The target was the YlxR domain-containing protein.

Target sequence: MKKRKIPMRKDLLTDTMQPKKELVRIVIDKEKNVSVDPTGKKAGRGAYVSLDPTKIKVAKEKHILDRSLGAKVPDGFYDELYSYVDHQKARKELFGDK

Starting binder sequence: MSEKEKKKYKKDYKQIYKAMKNMIKDRMKMGLSFKEAKESALKQLYDLIDGDPILISITQKVLKRPEFQ

Computed backbone of the complex, before any changes:
């Protein structure tokens, strides 16, 4: 009768708890460089964002990640993240979680 | 075509339709015209399909729908 809990993480773009499998991991290192972590295995402090390209666009305009990560996040990172999230969302819709 | 193949074809059609609609919507929210959004979305879809002739054929049929004209 015990239900297993689904791993939950805060989505930095909405400030809500979401299933980890529905989020994209990004990593910030000690030098404050931010990168996308497709495998979930990159070393550094992990953070999570929505698999939603429109929300990434809004995050770029409002610089949402600066406060959440405590670092200036370059516009180029938001563009990279948008491209990754847009591609992954479309891939998921076409082929499911695989 | 077998019943299994018909079911997969219908699933693929729905998935391609949904992916195209969502990609176009997201691109237009970024400021692209409908024509630009459709061209950009198609380029990404064909990249994901990676030459699959059945999915290409399905995509061509999806694009004949009025909402993509």
């Amino acid at each position: 009768m015990k239900k297993r809990k689904i791993p939950m993480r805060k989505d930095l773009l909405t400030d809500t708890m979401q299933p980890k499998k529905e989020l994209v991991r990004i990593v910030i290192d000690k030098e404050k460089n931010v990168s996308v972590d497709p495998t979930g295995k990159k070393a550094g402090r992990g953070a999570y964002v929505s698999l939603d390209p429109t929300k990434i666009k809004v995050a770029k305009e409002k610089h949402i990640l600066d406060r959440s990560l405590g670092a200036k996040v370059p516009d180029g990172f938001y563009d990279e993240l948008y491209s990754y999230v847009d591609h992954q969302k479309a891939r998921k819709e076409l082929f499911g979680d695989k | 075509m077998s019943e299994k193949e018909k079911k997969k074809y219908k699933k693929d059609y729905k998935q391609i339709y949904k992916a195209m609609k969502n990609m176009i919507k997201d691109r237009m929210k970024m400021g692209l015209s409908f024509k630009e959004a459709k061209e950009s979305a198609l380029k990404q879809l064909y990249d994901l399909i990676d030459g699959d002739p059945i999915l290409i054929s399905i995509t061509q049929k999806v694009l004949k729908r009025p909402e993509f004209q």

All structures and binding effects described here were predicted by computation, and none were measured.

The first mutant carried A19M, and its predicted affinity fell far below that of the template, the best design so far. Alanine 19, in the binder's first helix, had rested against target L94. With methionine there, the complex could not be modelled reliably, suggesting that the longer side chain had too little room.

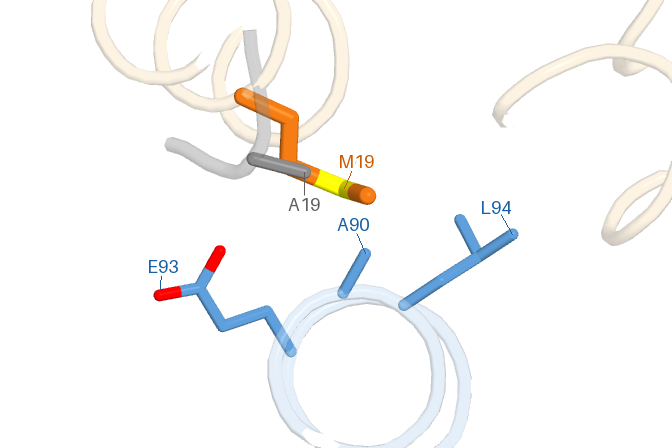
A19M is shown near target A90, E93 and L94, with the old side chain in gray, the new one in orange and target residues in blue. The close-ups each come from a single predicted structure, whose polar contacts are dashed; the text counts only contacts that most of the models share.

Here is what Q15I did in the model: it left affinity about unchanged. Isoleucine touched target L94 just as glutamine had, while binder I16 lost its contact with that leucine. Extra hydrophobicity at this first-helix position brought no evident gain, and the template kept Q15.

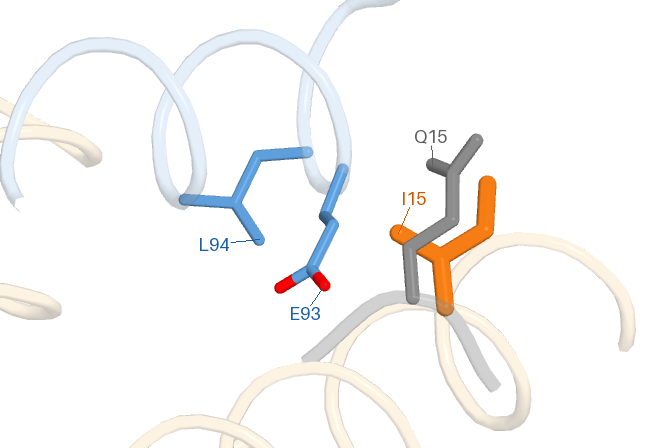
Q15I is shown with target E93 and L94.

Against the target, N22D/S40D made for a better predicted binder and became the template. In the first helix, N22 had hydrogen-bonded to target E93. Aspartate kept touching E93 but lost that bond and brought like charges together, while binder K18 gained a salt bridge to the same glutamate. Position 40, in the second helix, had no lasting target contact before or after. The new bridge may have outweighed the repulsion, but neither swap could be credited alone.

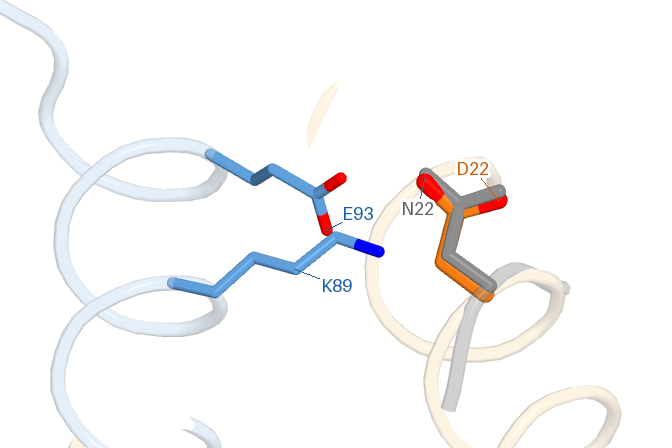
N22D is shown with target K89 and E93.

D26K/D47S greatly weakened predicted binding. Binder D26, in the first helix, had formed a salt bridge with target K89 and a hydrogen bond with T54, despite lying near the acidic D86. Binder D47, in the second helix, had only grazed target H87. The mutant had no dependable binding pose. Reversing the charge beside K89 was a plausible cause, though the swaps were not separated.

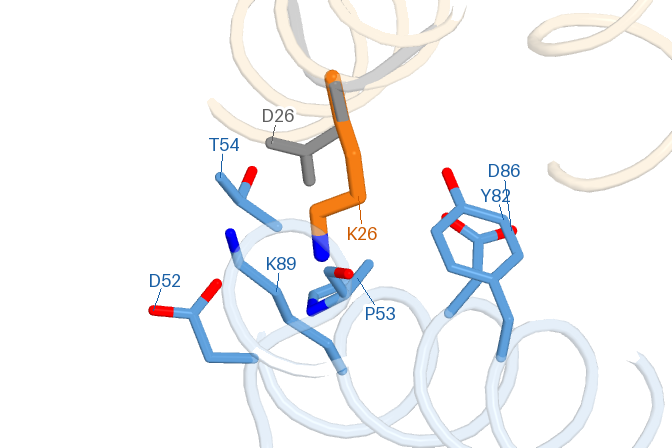
D26K, laid onto the template's pose, is shown with target T54, D86 and K89.

The R27A mutant's engagement with the target was predicted to fade sharply. Arginine 27 had reached from the first helix to form a salt bridge with target D86. Alanine has neither the reach nor the charge for this, and no convincing complex emerged, which suggested that the bridge was an important anchor.

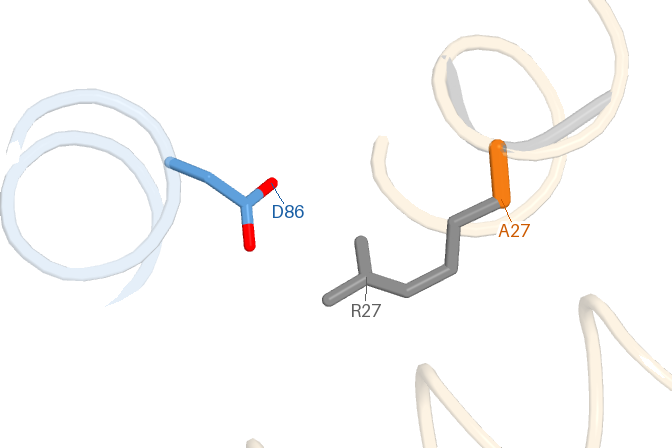
R27A, laid onto the template's pose, is shown with target D86.

For I16Y, the affinity forecast was a steep decline from the template. Isoleucine 16 had been one of several nonpolar binder side chains around target L94. The tyrosine mutant could not be placed with confidence, perhaps because a broad ring with a polar tip fitted poorly into that cluster.

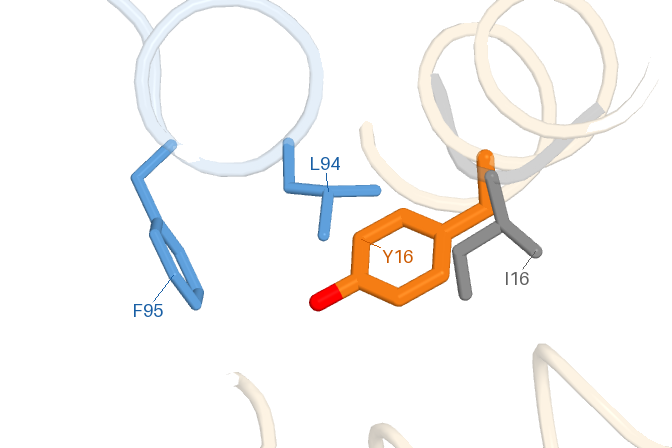
I16Y is shown with target L94 and F95.

What K18R/L45F did to the binder was to lower its predicted affinity drastically. K18 had supplied the salt bridge to target E93, and L45 had met target L94 from the second helix. The modelled arrangement became unreliable. Since arginine preserves the positive charge, crowding by phenylalanine seemed the likelier explanation, but either swap could have contributed.

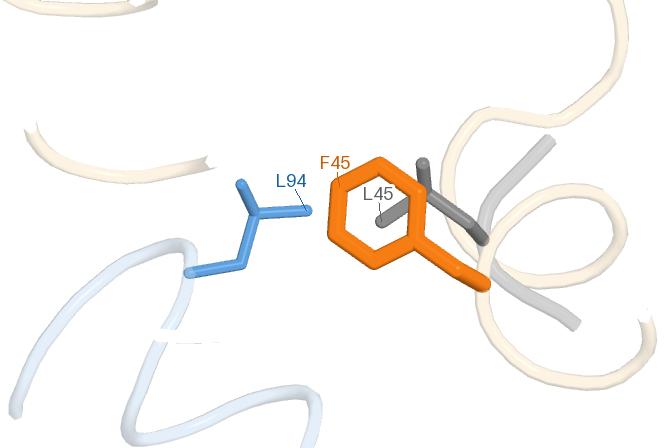
L45F is shown with target L94.

L45M/L48S made for a far worse binder in the prediction. Both leucines had touched target L94, and L48 had also lain against target H87, A90 and R91. No trustworthy pose remained. A small polar serine would probably leave that broad patch uncovered, although the flexible methionine at 45 may have shared the blame.

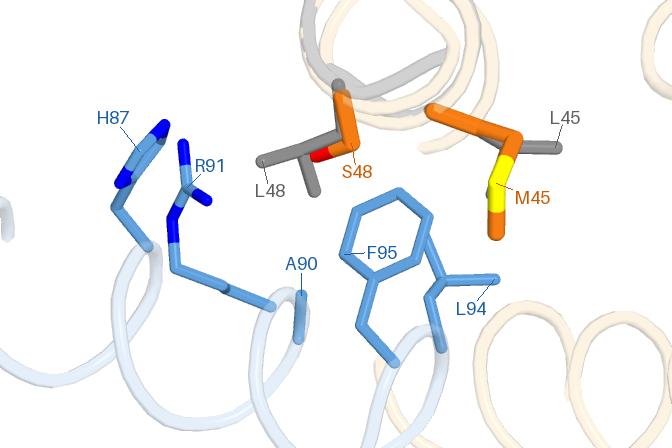
L45M/L48S, laid onto the template's pose, is shown with target H87, A90, R91 and L94.

Q15E weakened computed binding severely. Glutamate still touched target L94, as glutamine had, while binder D26 lost its hydrogen bond to target T54. These small changes did not explain so large a drop. One possibility was that another negative charge was unwelcome in the neighborhood of target E93.

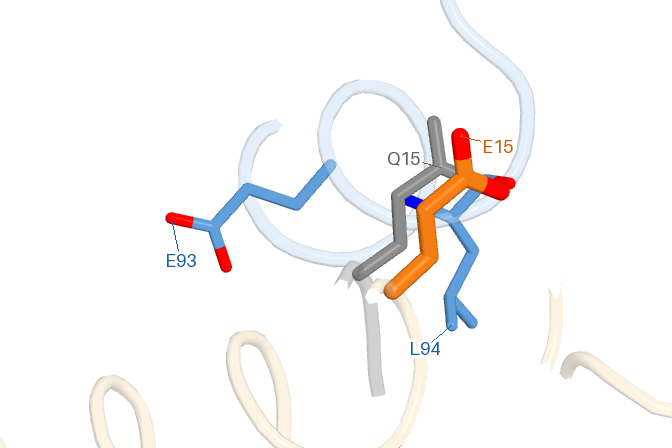
Q15E is shown with target E93 and L94.

The D47E mutant's engagement with the target was expected to hold about steady. The faint contact between D47 and target H87 disappeared with the longer glutamate, and elsewhere binder K29 came to rest against target T54. Position 47 appeared peripheral, and the swap was not kept.

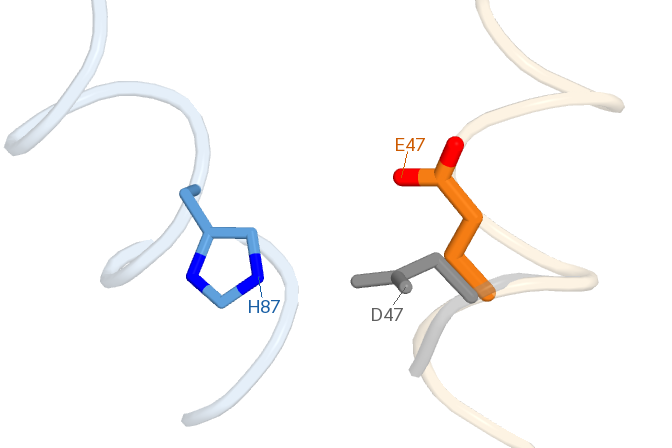
D47E is shown with target H87.

For Q15R/D26R, the predicted affinity marked a decline from the template. R15 traded glutamine's contact with target L94 for backbone hydrogen bonds to L94 and F95 and packing against F95, though it approached the like-charged target K98. R26 lay against target P53 and K89 and formed salt bridges with D86 and E93, replacing aspartate's bonds to T54 and K89. Meanwhile, binder K18 and D22 both lost hold of target E93. The new bonds apparently did not repay the loss of the old ones.

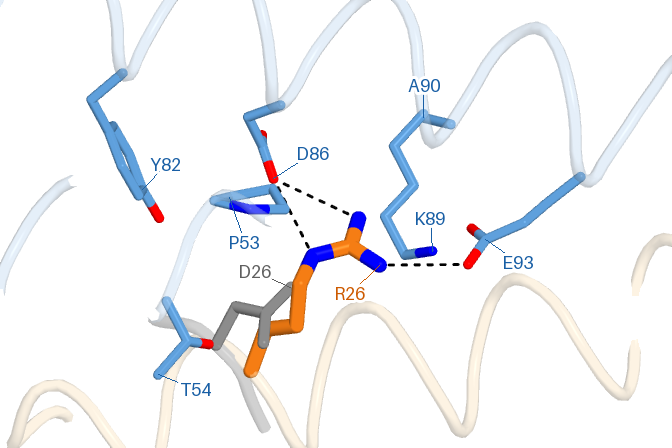
D26R is shown with target P53, D86, K89 and E93.

Here is what Q15R did alone: it raised predicted affinity, and this mutant became the template. Arginine touched target L94 as glutamine had, so the contacts offered no clear explanation. With isoleucine neutral and glutamate harmful here, a preference for positive charge was a reasonable inference. The result also pointed to D26R as the liability in the preceding pair, showing how a double swap can mask a useful change.

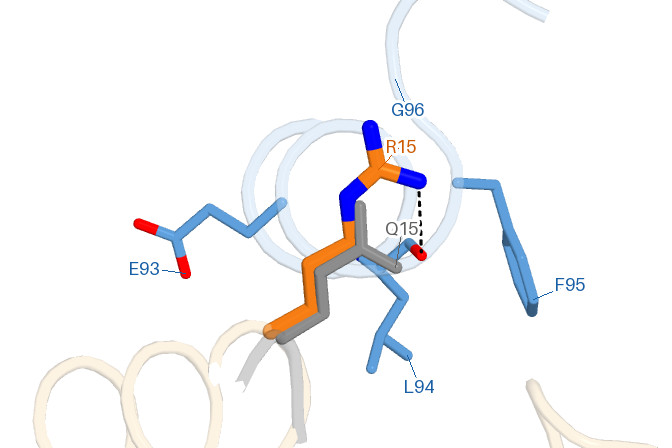
Q15R is shown with target E93, L94, F95 and G96.

Against the target, M23F/L45F yielded a much poorer predicted binder. M23, in the first helix, had covered target A90, and L45 had adjoined target L94. With two rigid rings in their place, the binding geometry was left uncertain. Both mutants containing L45F had now fared badly, consistent with tight space there, though that swap was never tested alone.

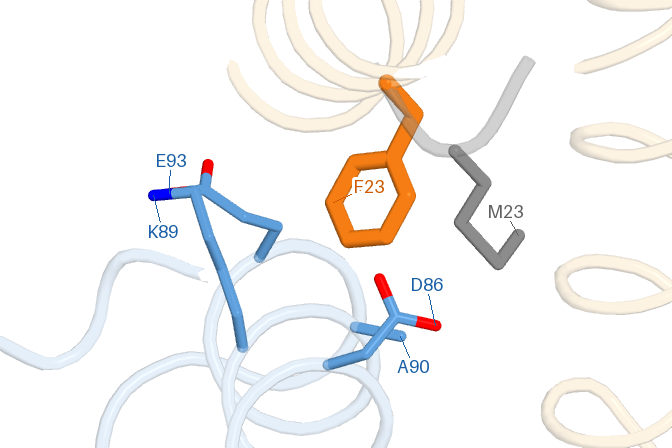
M23F is shown with target D86, K89, A90 and E93.

A19K/Q44H was predicted to weaken binding greatly. A19 had sat against target L94, while Q44, in the second helix, had hydrogen-bonded to target D86 and leaned on H87. The mutant found no credible pose. A long, charged lysine probably suited position 19 no better than methionine had, but the histidine's share was unknown.

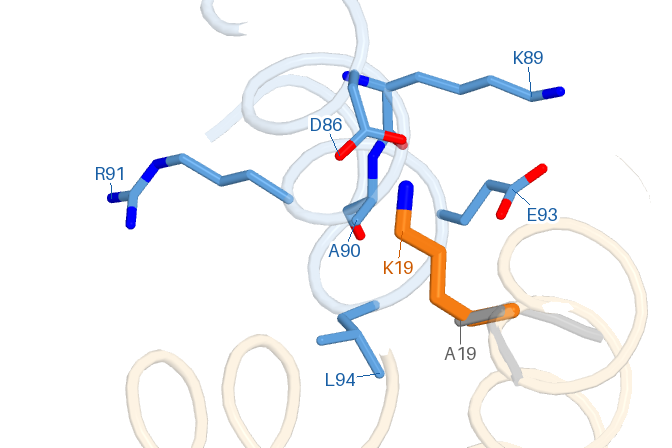
A19K, laid onto the template's pose, is shown with target A90, E93 and L94.

The M30I/Q44V mutant's engagement with the target likely intensified, according to the model, and it became the template. In the first helix, I30 kept methionine's contacts with target K57 and Y82 and added T54. V44 stayed against target H87 but gave up the hydrogen bond to D86. Binder D26 also shifted, leaving target P53 and exchanging its hydrogen bond to T54 for simple packing. Compact, branched side chains may have fitted these surfaces more snugly, though the gain belonged to the pair.

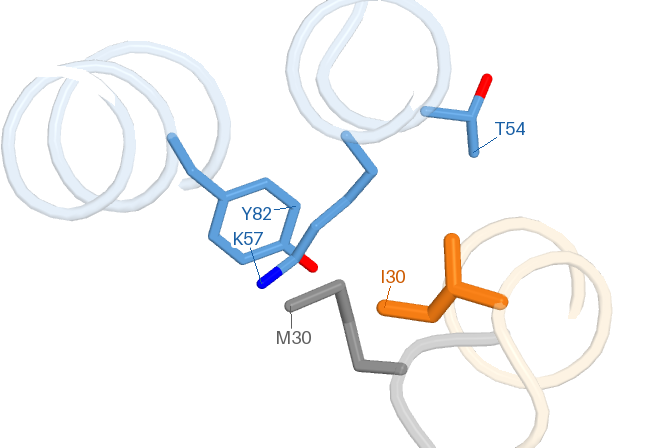
M30I is shown with target T54, K57 and Y82.

The affinity forecast for D26E was a decline from the template. Glutamate preserved the salt bridge to target K89 and remained near D86, but lost aspartate's contact with T54. Binder K29 lost its T54 contact too. Since the charge was unchanged, length seemed to matter, and every longer residue tried at 26 had appeared in a poorer mutant.

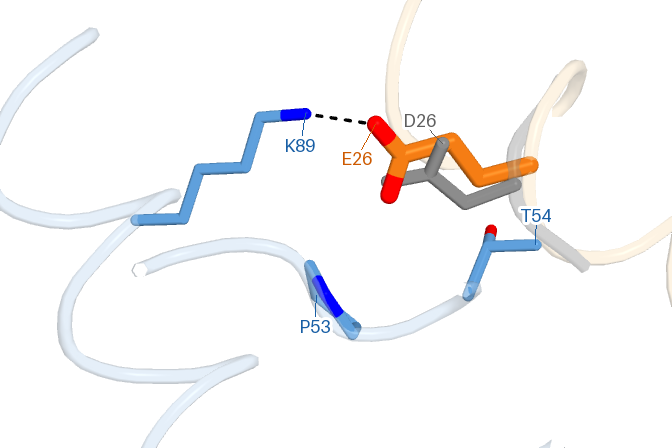
D26E is shown with target P53, T54 and K89.

What A19F did was to cut predicted affinity sharply. Phenylalanine reached target A90 as well as L94, but binder R15 lost L94, and binder K18 and D22 lost their contacts with target E93. The ring probably propped the helix away from the target. As with methionine and lysine, enlarging position 19 went with a large loss.

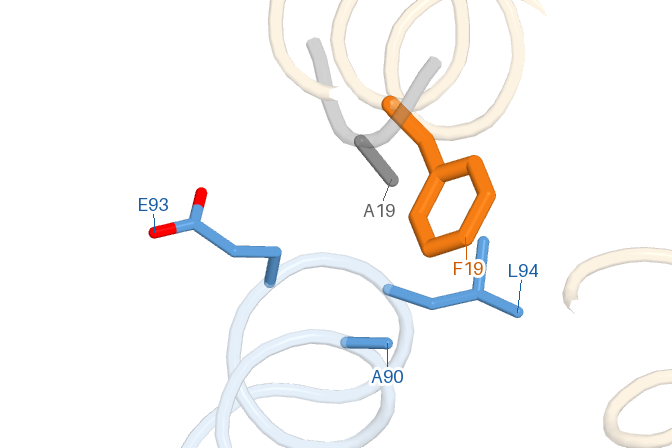
A19F is shown with target A90, E93 and L94.

D22Y made for an essentially unchanged binder in the prediction. Tyrosine removed the like-charge pairing with target E93 while still touching it, and added contact with K89 and a hydrogen bond to the A90 backbone. Binder L55 also reached target F95. However, binder M23 lost target A90, and binder D26 moved away from target T54 and D86. Gains and losses seemed to cancel, so D22 stayed.

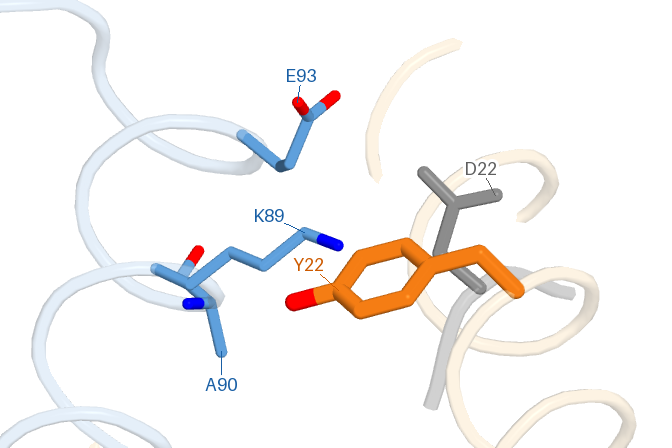
D22Y is shown with target K89, A90 and E93.

The best design overall carried Q15R/N22D/M30I/S40D/Q44V and was predicted to bind far better than the start. In its confidently modelled interface, R15 touched target L94 and F95 and hydrogen-bonded to the F95 backbone.

Final binder sequence: MSEKEKKKYKKDYKRIYKAMKDMIKDRMKIGLSFKEAKEDALKVLYDLIDGDPILISITQKVLKRPEFQ

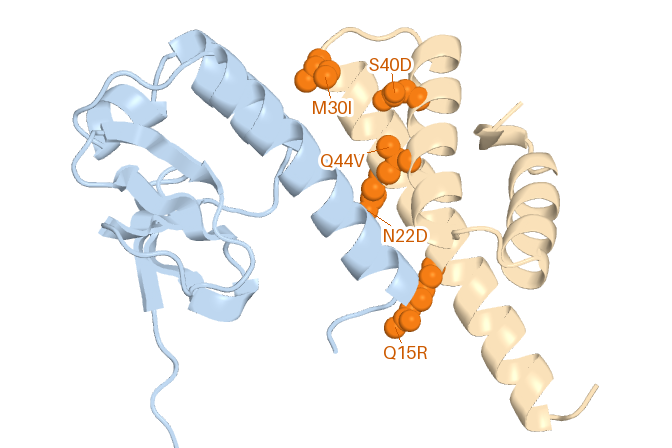
The final complex is shown with the target in pale blue, the binder in pale orange and the side chains that differ from the start as orange spheres.

The predictions favored a close nonpolar fit around target A90 and L94, supplied by binder I16, M23, L45 and L48, with a small alanine at 19. Around that core they favored complementary charges: binder K18 for target E93, R27 for target D86, and the short D26 for target K89. Arginine was preferred at binder position 15, and the branched pair I30 and V44 suited target T54, K57, Y82 and H87. Binder positions 22 and 47 allowed some latitude. The changes to avoid were added bulk at 16 or 19, an acid at 15, a longer or positive residue at 26, and loss of the arginine at 27. Aromatic rings at 23 or 45 and serine at 48 also looked unfavorable, though that evidence came only from paired swaps.